The target is a bacterial glutathione peroxidase.

Target sequence: MTRTFILAALSGVLVGAGASCQSAPSATSTPQTATMSDQPTTAAAQGSVYDFTVTSLDSKPVDLEQYRGKKLLIVNTASECGYTKQYKGLEELAKARAGKLVVLGFPCNQFGGQEPGTATEIASFCEKNFGVTFPLMAKVDVKGDGATPLYKYLKTQTGEEPKWNFSKYLIDEKGKVVKFYPSGVEPMSTELLADIDKA

Starting minibinder sequence: GTANLWEALEFIEEIGPDDPDYEEHLIMWYGSLQRALAESQRRLASPRSSRRKKREYREDIREIKEIMRRVQELYREWEAAQ

Predicted structure:
């Protein structure tokens, strides 16, 4: 019923004083929702995406070298966005191209404050609501001077930085950044599938 | 501050009412604005907040409410065009 209460308030129809119940999809704001991830940086030495080490959602180092030989789809994500339903398509894509493509999700609170949750809340939300099995990383900044080293690199390679939640970068099987996709490009779109399936 | 919230308004206006996800963006973002408003109101009410911080929170609240009114207007315009 959370969408119902938001919609009623949005239309100017007030339904009591209890608008505080609008915390679908079970996201909980905490004091640490915008915590910057400590990311190693060797941007001057990077020649491919595989040269980066990032931090997983459960705070473990993830050396992207482990994905060498596979394409990557790097996506900045959020739990409270109009595009959050893309998680379903991202999971479908990850399964449909398993062995050839890895989807990597990077939770980010920079766009509208739509990823306020802790790592535990994000993990629970993604698993419970969308059955996400692809890797999720620690919450990071993806635009501006404070962007993580990986996202700064992605920008240098494409001339594009994310403008909203669910922006996407395609990485080829040699670790080269191939293309940027704005947020509205669906994970199972003809355009994205064709680009992934190119030799 | 509220800079990210103003940027979100610019994003929604840029994608426009013809985007198939436009209604969902308005609904979900209004919910996020309600949460932001409640948080700023809690901080304003805190006895630990300095005079300068209370002024900042009052300004944030004013701006959040302005954005919320704009979102309501966008929703009414979208709904009327259906």
């Amino acid at each position: 019923m959370t969408r119902t209460f938001i919609l009623a308030a949005l239309s100017g129809v007030l339904v009591g004083a209890g608008a505080s119940c609008q915390s679908a999809p079970s996201a909980t704001s905490t004091p640490q929702t915008a915590t910057m991830s400590d990311q190693p940086t060797t941007a001057a030495a990077q020649g491919s995406v595989y040269d980066f080490t990032v931090t997983s959602l459960d705070s473990k180092p993830v050396d992207l070298e482990q994905y060498r030989g596979k394409k990557l789809l790097i996506v900045n994500t959020a739990s409270e966005c109009g595009y959050t339903k893309q998680y379903k398509g991202l999971e479908e894509l990850a399964k449909a191209r398993a062995g050839k493509l890895v989807v990597l999700g990077f939770p980010c609170n920079q766009f509208g404050g739509q990823e306020p949750g802790t790592a535990t809340e994000i993990a629970s939300f993604c698993e419970k609501n969308f059955g996400v099995t692809f890797p999720l990383m620690a919450k990071v900044d993806v635009k501006g001077d404070g962007a993580t080293p990986l996202y700064k690199y992605l920008k240098t390679q494409t001339g594009e930085e994310p403008k909203w939640n669910f922006s996407k970068y395609l990485i080829d099987e040699k670790g080269k950044v191939v293309k940027f996709y704005p947020s509205g490009v669906e994970p199972m779109s003809t355009e994205l599938l064709a680009d992934i399936d190119k030799a | 501050g509220t800079a990210n919230l103003w940027e979100a308004l610019e994003f929604i206006e840029e994608i426009g009412p013809d985007d198939p996800d436009y209604e969902e963006h308005l609904i979900m973002w209004y919910g996020s604005l309600q949460r932001a408003l409640a948080e700023s109101q809690r901080r304003l009410a805190s006895p630990r907040s300095s005079r300068r911080k209370k002024r900042e929170y009052r300004e944030d609240i004013r701006e959040i409410k302005e954005i919320m009114r704009r979102v309501q207007e966008l929703y009414r315009e979208w709904e009327a065009a259906q």

All structures described here are computed, and every gain, loss or lack of effect is likewise an estimate, with no measurement behind it.

The first candidate changes alanine 36 to glutamine, a swap predicted to be advantageous. Ala36, in the binder's second helix, has no steady contact with the target. Gln36 reaches a target loop, hydrogen bonding to the backbone of Gly112 and Gly113, and the binder's Trp29 and Ser32 gain hydrogen bonds to the same stretch. Glycines leave their backbone accessible, which probably suits a long polar side chain. This candidate becomes the parent, the design on which further swaps are made.

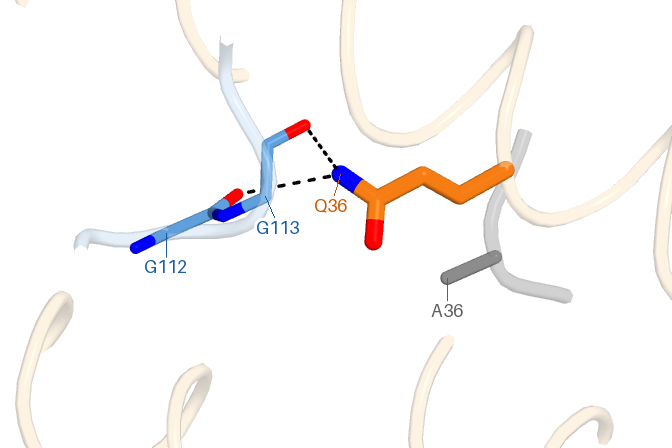
Alanine 36 to glutamine beside target Gly112 and Gly113, with the old side chain in gray, the new one in orange and target residues in blue. Dashes in these pictures mark polar contacts in a single prediction; a bond that most other predictions lack is treated as absent in the text.

Changing arginine 35 to aspartate is predicted to be severely damaging. In the parent, Arg35 forms a salt bridge from the second helix to the target's Glu80. The candidate has no reliable docked arrangement, plausibly because the swap removes that attraction and sets one negative charge near another.

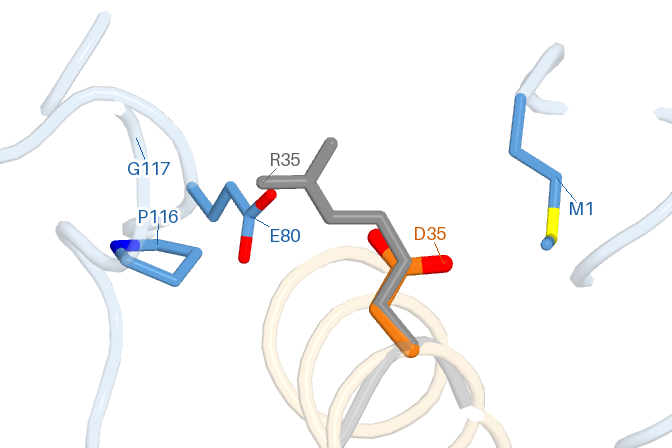
Arginine 35 to aspartate, overlaid on the parent's pose, with target Met1, Glu80, Pro116 and Gly117.

The swap of phenylalanine 11 to leucine, in the first helix, is predicted to be damaging. Phe11 rests against the target's Trp164, whereas Leu11 meets the target's Phe111 and Lys143 in a shifted pose. Other contacts form, but the salt bridges from binder Glu7 to target Lys143 and from binder Asp21 to target Lys85 disappear. A flat ring may hold this helix against Trp164 better than a branched chain does.

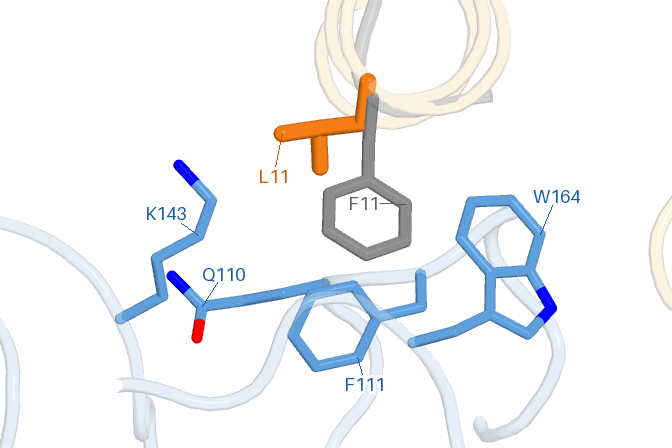
Phenylalanine 11 to leucine, with the parent overlaid on the new pose, near target Gln110, Phe111, Lys143 and Trp164.

Serine 40 to alanine is predicted to be advantageous and is carried forward. Neither side chain makes steady contact with the target, so the interface does not explain the gain. Alanine favors helices more than serine does and may stabilize the binder's second helix.

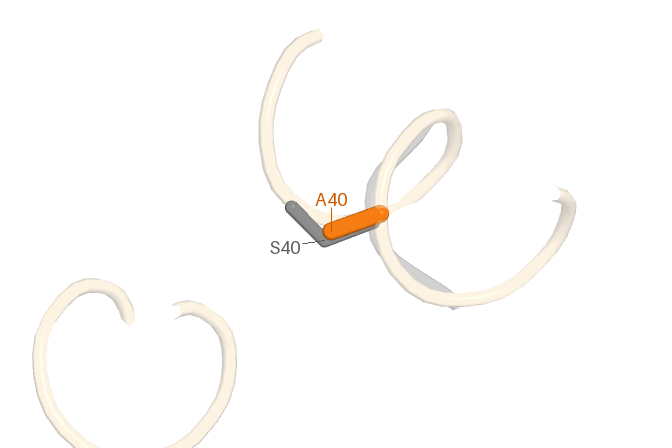
Serine 40 to alanine, with no target residue near enough to be drawn.

A damaging effect is predicted for methionine 28 to alanine. From the second helix, Met28 lies across the target's Glu80 and Cys81. Ala28 retains only Cys81, and the binder's Gln34 loses contact with the target's Met1. A methyl group appears too small to cover this loop.

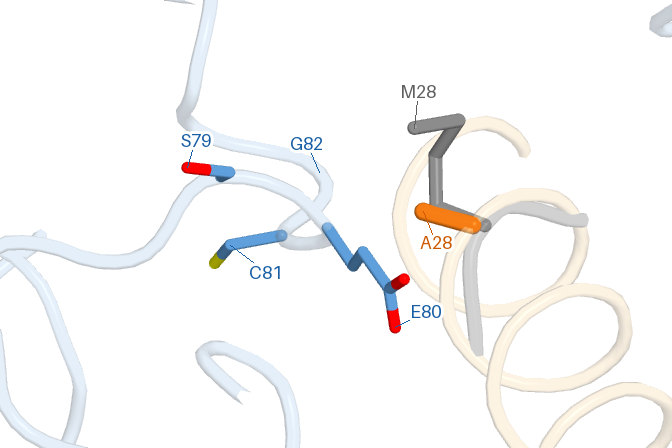
Methionine 28 to alanine against the target loop of Ser79, Glu80, Cys81 and Gly82.

Isoleucine 12 to leucine is also predicted to be damaging. Ile12, in the first helix, only grazes the target's Trp164, and Leu12 has no steady contact. The two are equal in size, so branching may matter here, although such a marginal contact is a weak explanation.

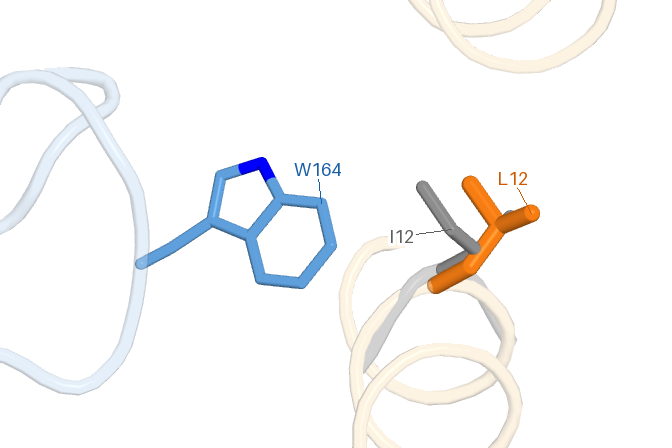
Isoleucine 12 to leucine near target Trp164.

With methionine 28 to valine, the predicted effect is severely damaging. Val28 still touches the target's Glu80 and Cys81, and the binder's Arg35 gains a contact with target Gln22, so the contacts do not account for the size of the loss. Together with the alanine result, this suggests that the site needs methionine's length and flexibility. Valine's poorer fit within a helix may add to the cost.

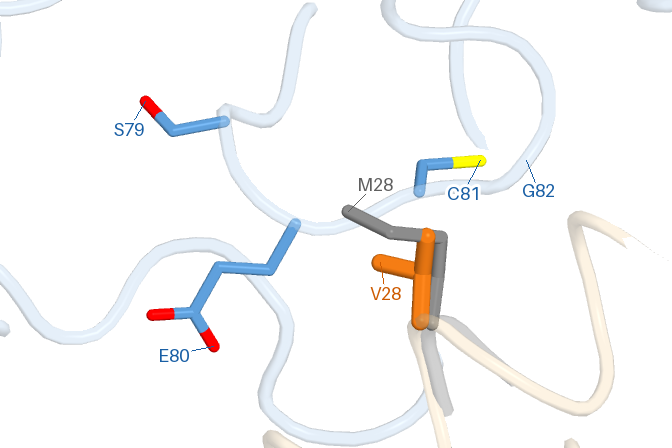
Methionine 28 to valine beside target Ser79, Glu80, Cys81 and Gly82.

Arginine 35 to lysine is predicted to be tolerated, with essentially no change. Lys35 preserves the salt bridge to the target's Glu80 and also lies against that residue and target Met1. Set beside the aspartate result, this points to positive charge on a long side chain as the requirement. The parent keeps arginine.

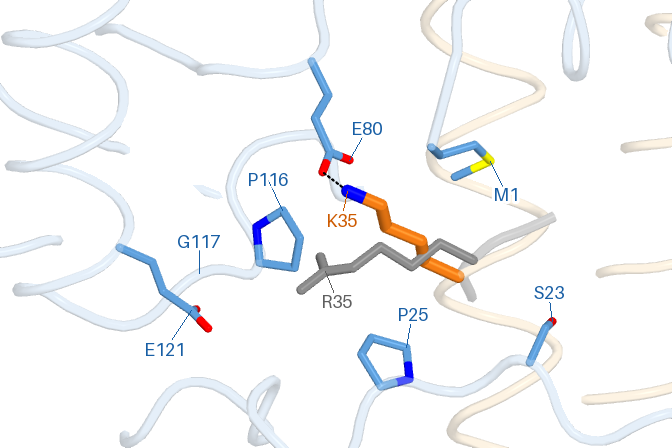
Arginine 35 to lysine, with surrounding target residues including Met1, Glu80, Pro116 and Glu121.

In the third helix, tyrosine 75 to leucine is predicted to be damaging. Tyr75 covers Leu7 and Leu10 on the target's N-terminal helix, while Leu75 makes no lasting contact. The pose moves, binder Glu24 loses its salt bridge to target Arg3, and binder Ile27 separates from target Arg3 and Ile6. Hydrophobicity alone seems insufficient, and the reach of the ring probably helps to hold the target helix in place.

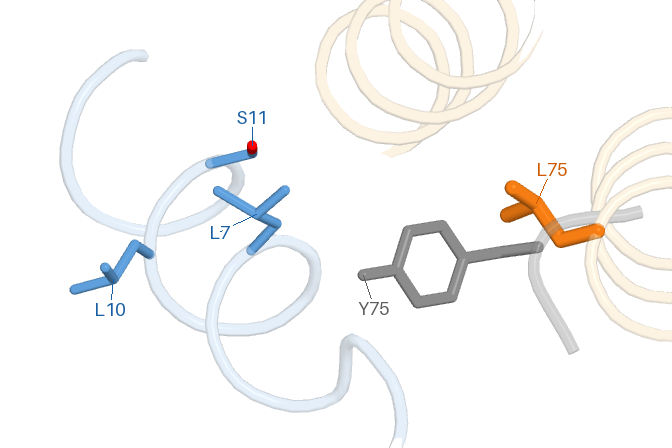
Tyrosine 75 to leucine facing target Leu7, Leu10 and Ser11.

Histidine 25 to glutamine is predicted to be strongly advantageous and gives a new parent. Both side chains, projecting from the second helix, hydrogen bond to the backbone of the target's Gly82 and sit against Gly82 and Tyr83. The added contact lies elsewhere, a hydrogen bond from binder Arg35 to the backbone of target Gly113. The flexible amide may let the helix settle more favorably, but the unchanged local contacts leave so large a gain mostly unexplained.

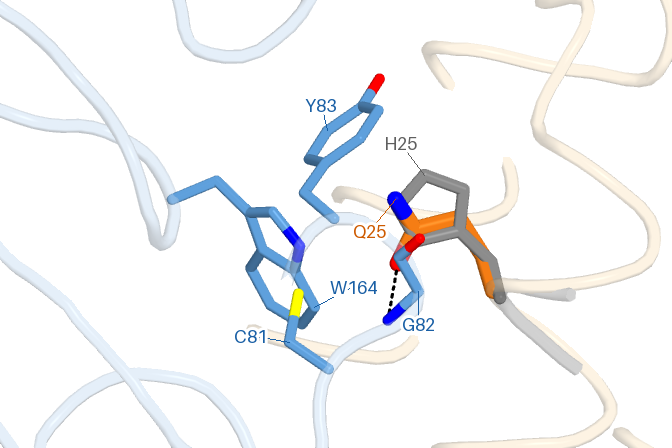
Histidine 25 to glutamine among target Cys81, Gly82, Tyr83 and Trp164.

Shortening glutamate 24 to aspartate, also in the second helix, is predicted to be neutral. Glu24 forms a salt bridge with the target's Arg3 and touches Gly82. Asp24 gives up Gly82 but pairs with both Arg3 and Lys85, while binder Gln72 loses a hydrogen bond to the backbone of target Ala9. Either acid appears to suit this basic patch, and glutamate stays.

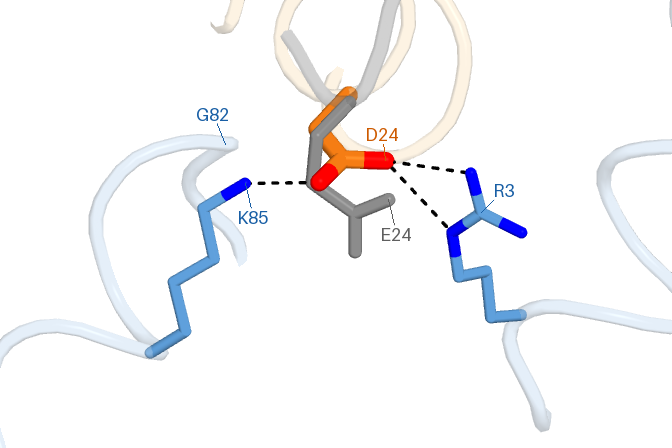
Glutamate 24 to aspartate with target Arg3, Gly82 and Lys85.

The next candidate combines methionine 28 to glutamine, tryptophan 29 to leucine and serine 32 to phenylalanine, and is predicted to be severely damaging. In the parent, Met28 covers target Glu80 through Gly82, Trp29 hydrogen bonds to the backbone of target Gly112 and touches Gln114, and Ser32 hydrogen bonds to target Glu80 and the Gly113 backbone. No dependable pose emerges for the candidate. Phenylalanine cannot replace serine's hydrogen bonds and may crowd the loops, but the loss cannot be assigned to any one swap.

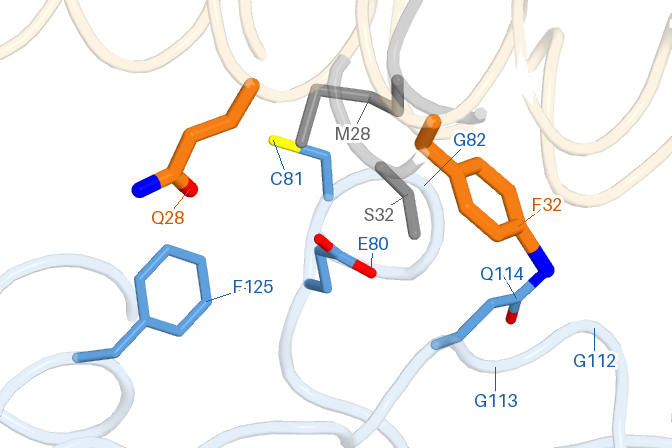
Serine 32 to phenylalanine and methionine 28 to glutamine, near target Glu80 to Gly82, Gly112 to Gln114, and Phe125.

Severe damage is likewise predicted when phenylalanine 11 to valine accompanies glutamate 24 to tryptophan and tryptophan 29 to asparagine. The swaps remove the ring that meets target Trp164, the charge that pairs with target Arg3, and the ring beside target Gly112 and Gln114. The binder's placement becomes uncertain, and any or all of these changes could be responsible.

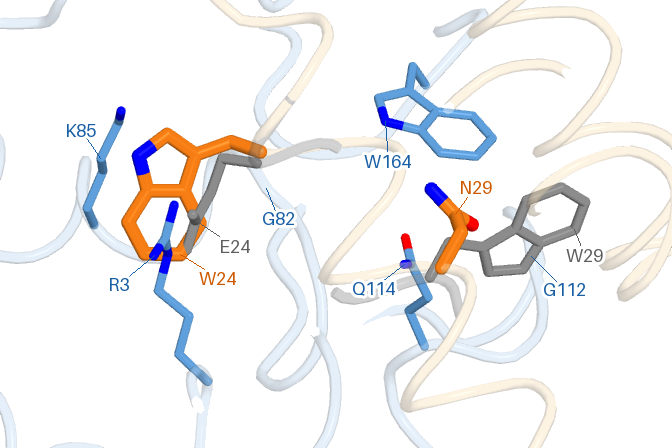
Glutamate 24 to tryptophan and tryptophan 29 to asparagine, overlaid on the parent's pose, with target Arg3, Gly82, Lys85, Gly112, Gln114 and Trp164.

Glutamine 25 to histidine, serine 32 to glutamine and glutamate 39 to lysine are together predicted to be severely damaging, and leave no well-defined complex. The first reverses an earlier large gain beside target Gly82 and Tyr83. The second enlarges a small residue that hydrogen bonds to target Glu80 and Gly113, and the third inverts a charge next to target Thr28. The reversal probably contributes, but earlier designs dock with His25, so it is unlikely to be the whole cause.

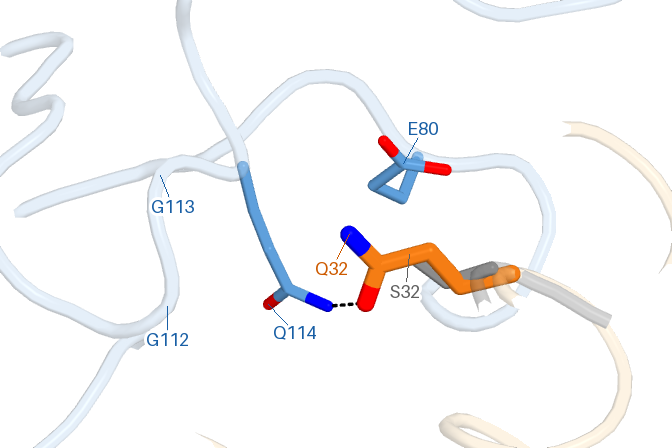
Serine 32 to glutamine with target Glu80, Gly112, Gly113 and Gln114.

On its own, glutamate 24 to arginine is predicted to be severely damaging. Arg24 still touches the target's Gly82, but the salt bridge to Arg3 is gone and the binder repositions. Its Ile27 leaves target Arg3 and Leu7, and its Tyr30 leaves target Ile6. Since aspartate is tolerated here, the likely cause is a positive charge facing the target's Arg3 and Lys85.

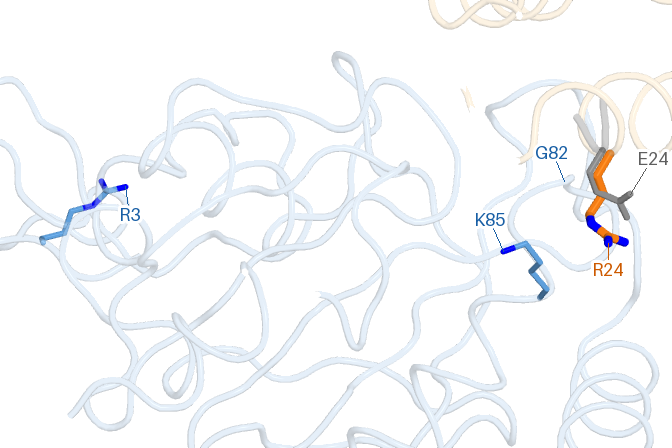
Glutamate 24 to arginine near target Arg3, Gly82 and Lys85.

The combination of phenylalanine 11 to histidine, tryptophan 29 to phenylalanine and glutamate 63 to aspartate is predicted to be advantageous, and all three swaps enter the parent. His11 keeps a ring against the target's Trp164 and adds contact with Lys163. Phe29 lacks tryptophan's hydrogen bond to target Gly112 and only skims the nearby loops. Position 63, in the third helix, has no steady target contact with either acid.

Elsewhere, binder Ile15 gains contact with target Tyr83 and binder Gln25 hydrogen bonds to target Trp164, while binder Ser32 loses its bond to target Gly113. A closer fit around Tyr83 and Trp164 may explain the gain, although no single swap can be credited.

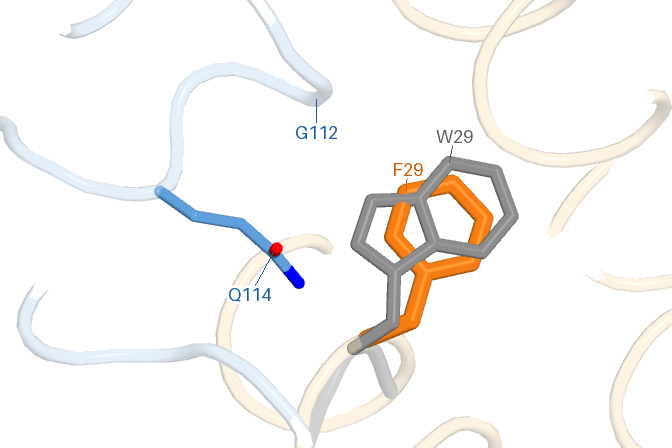
Tryptophan 29 to phenylalanine beside target Gly112 and Gln114.

Leucine 26 to glycine is predicted to be tolerated, with no clear difference from the parent. Both residues have only glancing contact with the target's Leu10, suggesting that this side chain of the second helix adds little to the interface. The swap is not retained.

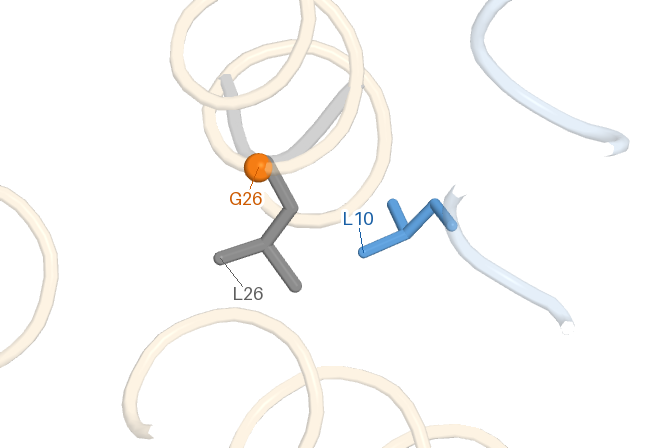
Leucine 26 to glycine near target Leu10.

For glutamate 39 to alanine, the predicted effect is also neutral. In the current parent, Glu39 of the second helix has no steady target contact, and Ala39 makes none either. Its charge appears dispensable, and the parent is unchanged.

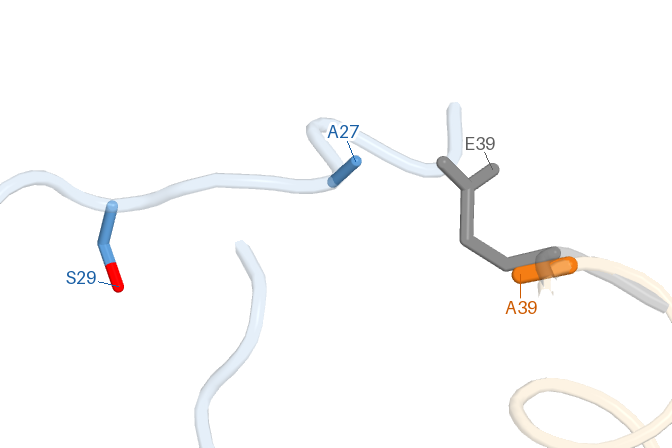
Glutamate 39 to alanine with target Ala27 and Ser29.

The best design carries six swaps: phenylalanine 11 to histidine, histidine 25 to glutamine, tryptophan 29 to phenylalanine, alanine 36 to glutamine, serine 40 to alanine and glutamate 63 to aspartate. It is predicted to be far better than the starting minibinder, and its interface is modelled with confidence.

Final sequence: GTANLWEALEHIEEIGPDDPDYEEQLIMFYGSLQRQLAEAQRRLASPRSSRRKKREYREDIRDIKEIMRRVQELYREWEAAQ

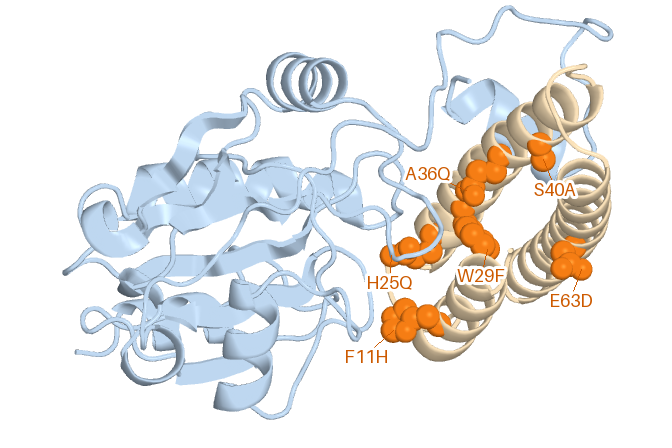
The whole final complex, with the target in pale blue, the binder in pale orange and the side chains that differ from the start as orange spheres.

For this target, the predictions favor a binder whose second helix matches the local charges and follows the exposed loops. Position 24 calls for an acid facing target Arg3, and position 35 for arginine or lysine facing target Glu80. Between them, glutamine is preferred at 25, beside target Gly82 and Tyr83, and methionine at 28, across target Glu80 to Gly82. Glutamine at 36 reaches the backbone of target Gly112. Serine at 32 hydrogen bonds to target Glu80, although its larger replacements are tested only in combination.

The other helices complete the interface. A ring at binder position 11, phenylalanine or histidine, and isoleucine at 12 are favored against target Trp164. Tyrosine at 75 joins the binder's Ile27 and Tyr30 in covering the hydrophobic face of the target's N-terminal helix, formed by Ile6, Leu7 and Leu10. Binder positions 26 and 39 accept much smaller residues, and alanine is preferred to serine at 40. The predictions argue against reversing the charge at 24 or 35, shortening the side chain at 28, and placing leucine at 11, 12 or 75.